The binder covered a face of β-strands and their adjoining loops on an archaeal DUF4258 domain-containing protein. This surface offered valine, leucine and isoleucine side chains for hydrophobic packing, mixed with tyrosines, histidines and a few charged groups.

Target sequence: MKIIYTNHAEEKIAERKISKKTIEKSLTNPEVVLEGRGDVKIVHKLIRDKLLRIVYRLENDILVVITAYYTHPERYEE

Starting binder, a nanobody of 117 residues: QVQLQESGGGLVQAGGSLRLSCAASGSISSIDLMGWYRQAPGKQRELVAVIMSGNTLYADSVKGRFTISRDNAKNTVYLQMDSLRPEDTAVYYCNALAGLLDPKEYWGQGTQVTVSS

Residues are numbered sequentially along each chain, not by an antibody scheme. The structures and the effect of every change on binding were computed, not measured.

At the start, the binder's CDR2 lay over target Val32, Leu34 and His44, and its framework Leu47 against target Leu46 and Leu51. Asp32 of CDR1 formed a salt bridge with target Arg53, while CDR3 covered target Val55, Tyr69 and Thr71. Each round was built on, and compared with, the best design so far, called the baseline.

## Round 1: L33P

The CDR1 substitution L33P reduced predicted binding. Leu33 had only grazed target His44, Leu51 and Arg53, yet with proline the binder could not be placed reliably. Such light contacts did not explain the loss, though proline may have altered the loop's shape.

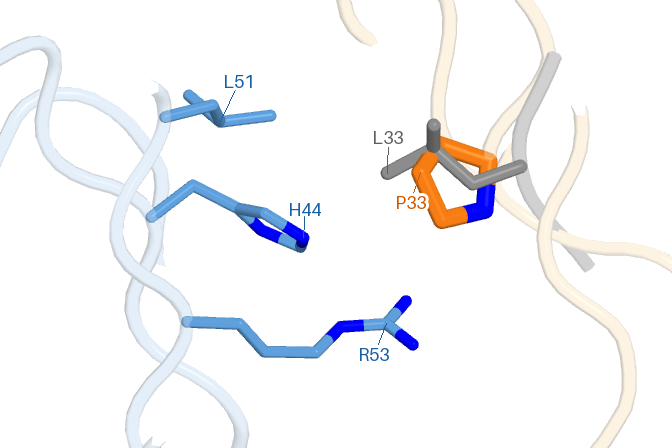
L33P near target His44, Leu51 and Arg53, with the old side chain gray, the new one orange and target residues blue. Only one of the repeated predictions is pictured each time, with dashes for its possible hydrogen bonds; the text goes by what most predictions agree on, which may be fewer bonds.

## Round 2: P103V

With P103V in CDR3, the design was predicted to bind worse. Pro103 had rested against target Tyr69, and the variant had no dependable binding pose. Proline both pairs well with aromatic rings and restrains the backbone, and either role may have mattered.

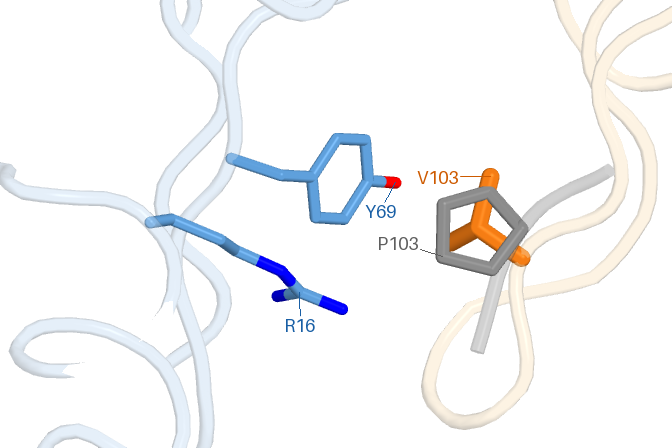
P103V with target Arg16 and Tyr69.

## Round 3: L97Y

Predicted binding was reduced by L97Y in CDR3. Leu97 had packed against target Arg53 and Tyr69, whereas the tyrosine variant gave no trustworthy complex. The larger, more rigid side chain may have lacked room.

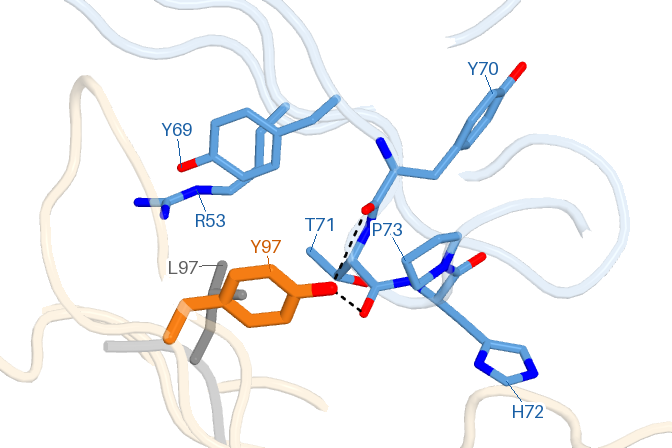
L97Y with target Arg53 and Tyr69 through Pro73.

## Round 4: L97I and L101G

Combining L97I and L101G in CDR3 reduced predicted binding, so the starting design remained the baseline. Isoleucine moved the branch point of a side chain touching target Arg53 and Tyr69, and glycine removed one that covered target Val55. The resulting pose was uncertain, and neither substitution could be blamed alone.

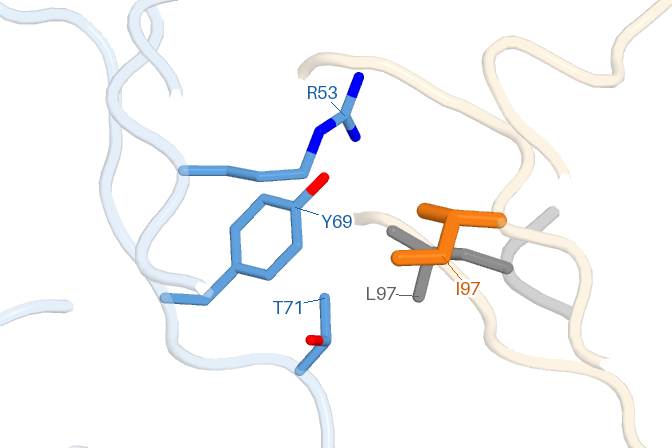
L97I with target Arg53, Tyr69 and Thr71.

## Round 5: L33P and E105F

L33P together with E105F in CDR3 improved predicted binding, and both entered the baseline. Glu105 had touched target Thr71 and hydrogen-bonded to the backbone of His72. Phe105 instead laid its ring against target Thr71, His72 and Pro73, and binder Pro33 also reached Thr71.

The pose shifted. Binder Asp32 gained a backbone hydrogen bond with target Arg53, while framework Tyr37 lost its hydrogen bond to target Thr71. Since L33P alone had been unfavorable, the gain probably depended on Phe105, by itself or in cooperation with the proline.

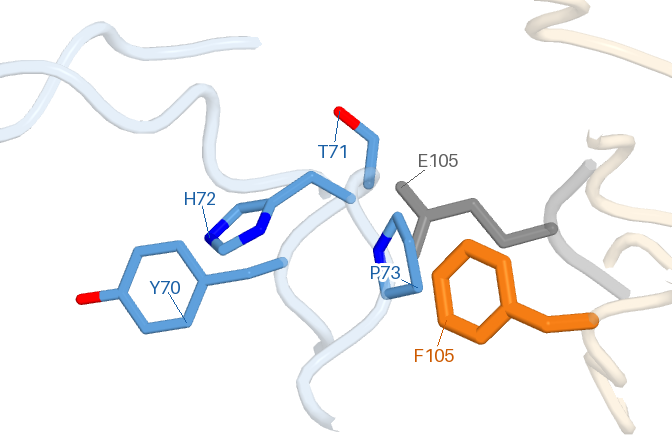
E105F with target Tyr70, Thr71, His72 and Pro73.

## Round 6: L97V

The L97V variant was predicted to bind better and became the baseline. Leu97 had contacted target Tyr69 and Thr71, while the shorter valine touched only Thr71. The pose moved again, restoring the hydrogen bond from binder Tyr37 to target Thr71, although binder Phe105 left target His72. A smaller side chain may have let the surfaces settle together, consistent with the result for tyrosine here.

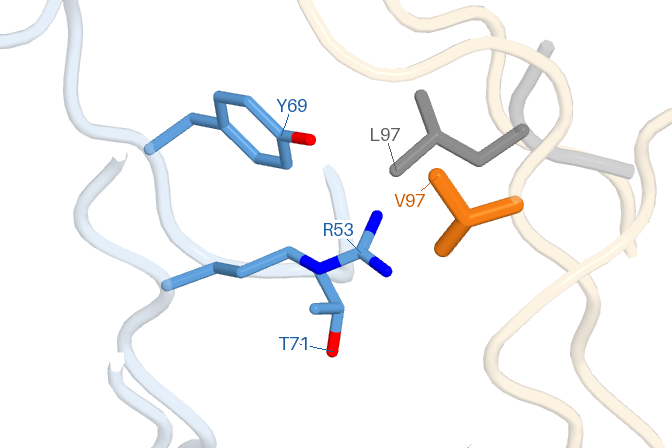
L97V with target Arg53, Tyr69 and Thr71.

## Round 7: P103S

P103S sharply reduced predicted binding. Serine kept proline's contact with target Tyr69 and even added a hydrogen bond to it, so the contacts did not account for the loss. Taken with P103V, the result suggested that proline's hold on the CDR3 backbone was important.

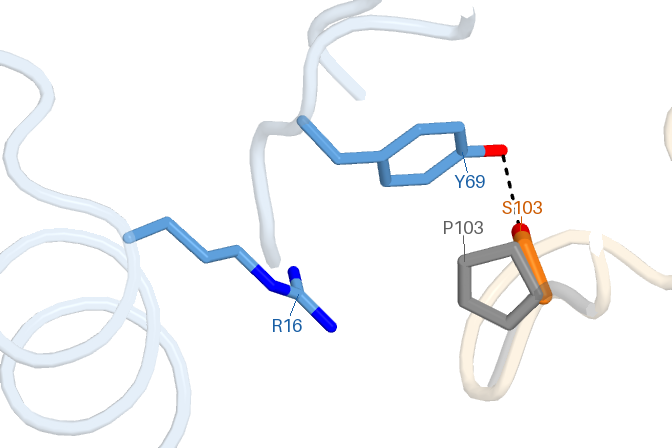
P103S with target Arg16 and Tyr69.

## Round 8: N95D

Predicted binding improved with N95D in CDR3, which was carried forward. Asn95 had only brushed target Thr71, but Asp95 packed against target His72 and hydrogen-bonded to it. A carboxylate is a good acceptor for a histidine ring NH, which plausibly explained the gain. Elsewhere, binder Phe105 reached target Tyr76, and binder Tyr37 again lost its bond to target Thr71.

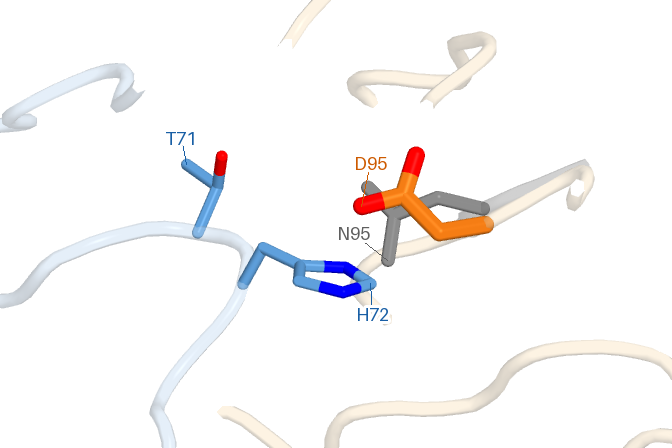
N95D with target Thr71 and His72.

## Round 9: D95R

At the same position, D95R gave a design predicted to bind far worse. It removed the aspartate that bonded to target His72, and no reliable pose emerged. Arginine is long, positive and a hydrogen-bond donor, probably a poor match for a site that suited a short acceptor.

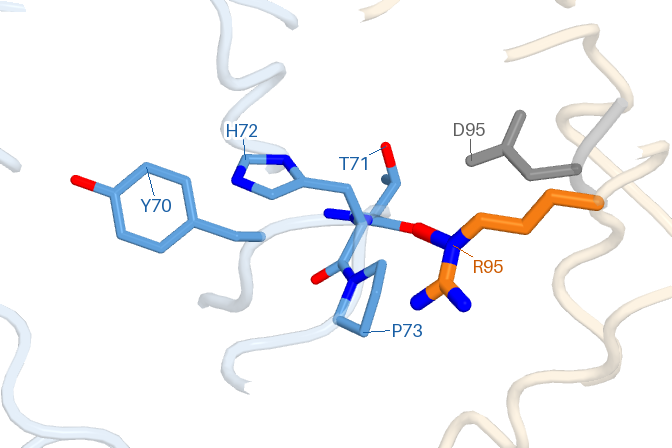
D95R with target Tyr70, Thr71, His72 and Pro73.

## Round 10: N55S

N55S in CDR2 left predicted binding essentially unchanged and was not kept. Serine lay against target Val32 as asparagine had, suggesting that either small polar residue could supply this contact.

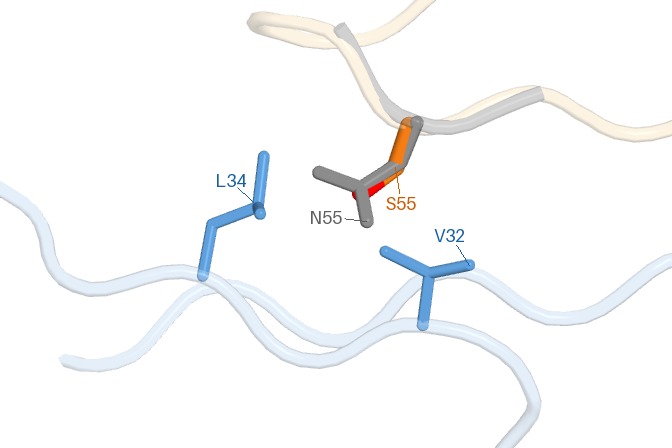
N55S with target Val32 and Leu34.

## Round 11: L57M and L101E

Pairing L57M in CDR2 with L101E in CDR3 greatly reduced predicted binding. Leu57 had covered target Glu31, Val32 and Leu46, and binder Leu101 had met target Val55. The variant could not be positioned with confidence. A charge beside a hydrophobic valine was a plausible cost, but the more flexible methionine could also have contributed.

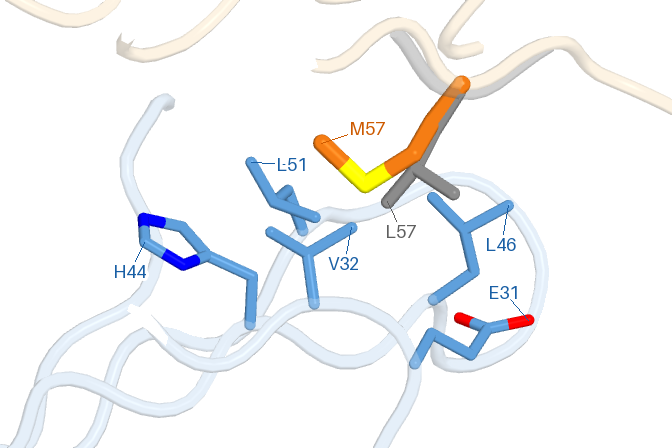
L57M, overlaid on the earlier design's pose, with target Glu31, Val32, His44, Leu46 and Leu51.

## Round 12: V97A and F105E

The design carrying V97A and F105E was predicted to bind much worse. Unlike valine, which touched target Thr71, Ala97 made no stable contact. Glu105 regained its hydrogen bond to the backbone of target His72 but lacked phenylalanine's packing on target Tyr69 and Tyr76. Binder Asp95 also lost its hold on His72, and a new salt bridge from binder Asp102 to target Arg16 did not compensate. Lost packing at either substituted position may have been responsible.

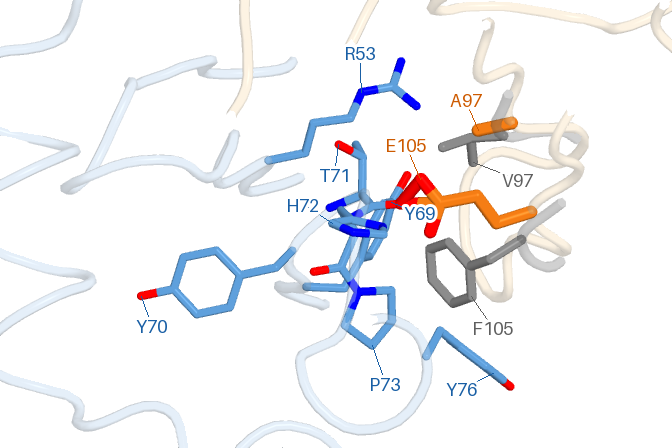
F105E and V97A with target Arg53, Tyr69 through Pro73, and Tyr76.

## Round 13: L101M

Predicted binding was about the same with L101M, so leucine stayed. Methionine kept the contact with target Val55 and extended to Val40 and Ile66. This hydrophobic patch apparently accepted either nonpolar side chain, with no clear reward for the longer reach.

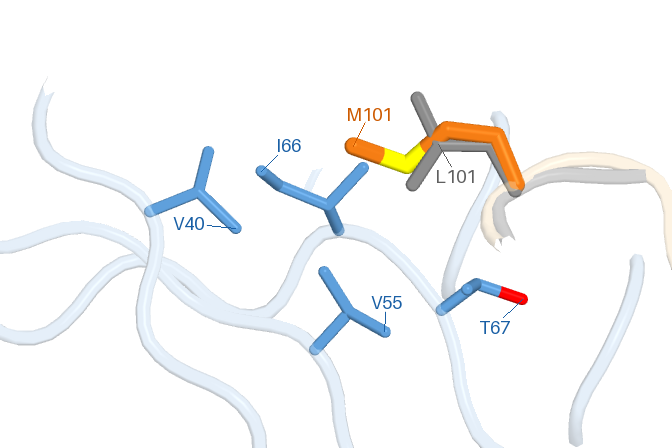
L101M with target Val40, Val55, Ile66 and Thr67.

## Round 14: Y106F

Y106F in CDR3 made little difference to predicted binding, and the baseline stood. Tyr106 had no persistent contact, and phenylalanine only skimmed target Tyr76. The deleted hydroxyl seemed to have had little role at the interface.

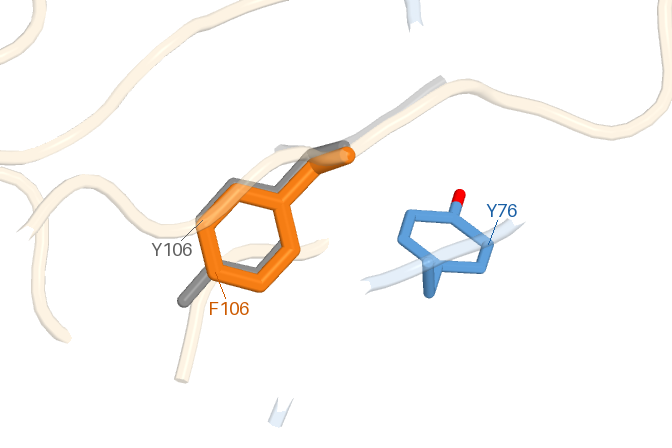
Y106F with target Tyr76.

## Round 15: F105W

With F105W, predicted binding was strongly reduced. Tryptophan retained phenylalanine's contacts with target Tyr69, Thr71 and Pro73, lost Tyr76, and added hydrogen bonding to the backbone of Tyr70 and Thr71. These changes did not readily explain so large a drop, although the bulkier ring may have fitted less comfortably.

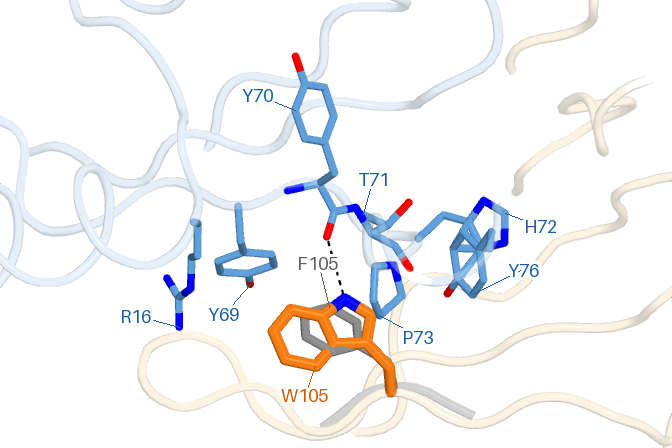
F105W with target Arg16, Tyr69 through Pro73, and Tyr76.

## Round 16: M52I and S53Q

The neighboring CDR2 substitutions M52I and S53Q improved predicted binding, and both were kept. Ile52 held methionine's contacts with target Val32 and His44 but not Leu34, which binder Gln53 touched as serine had. Farther away, binder Leu100 gained packing on target Arg53, and binder Trp107 on target Pro73. The stiffer isoleucine or the longer glutamine may have seated the binder better, but their effects were not separated.

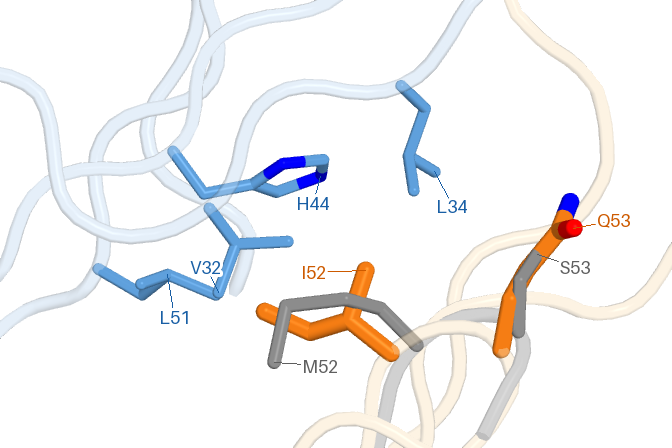
M52I and S53Q with target Val32, Leu34, His44 and Leu51.

## Round 17: F105S

The F105S variant was predicted to bind far worse. Serine exchanged the ring's packing on target Tyr69, Thr71 and Pro73 for a hydrogen bond to the Thr71 backbone, and framework Arg45 lost its bond to target His72. As with glutamate and tryptophan, backbone hydrogen bonding appeared to be no replacement for the fit of phenylalanine.

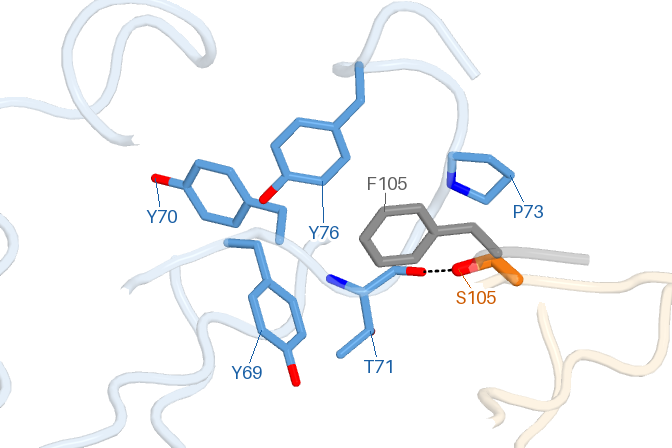
F105S with target Tyr69, Tyr70, Thr71, Pro73 and Tyr76.

## What the predictions favored

The best design came from round 16 and was predicted to bind far better than the start, with a confidently modelled interface. It carried L33P, M52I, S53Q, N95D, L97V and E105F.

Final sequence: QVQLQESGGGLVQAGGSLRLSCAASGSISSIDPMGWYRQAPGKQRELVAVIIQGNTLYADSVKGRFTISRDNAKNTVYLQMDSLRPEDTAVYYCDAVAGLLDPKFYWGQGTQVTVSS

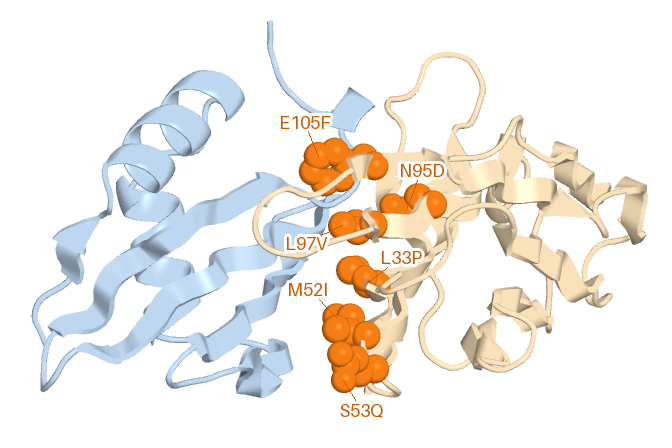
The final complex, with the target pale blue, the binder pale orange and side chains that differ from the start as orange spheres.

The predictions favored a CDR3 closely fitted to the target stretch from Tyr69 to Pro73. On the binder, that meant a short acceptor, aspartate, at 95, a compact valine at 97, proline at 103 and phenylalanine at 105. Pro33 was favored only in company with Phe105, and Ile52 and Gln53 were supported as a pair.

Across the target's strands, binder Leu47, Leu57, Leu100 and Leu101 supplied hydrophobic cover, and Asp32 paired with target Arg53. Of these binder positions only 101 was varied alone, and it tolerated methionine. Conservative changes at 55 and 106 were also neutral.

The predictions disfavored arginine at 95, tyrosine at 97, valine or serine at 103, and a larger ring or small polar side chain at 105. Glycine and glutamate at 101 were suspect too, although each was tried only alongside another substitution.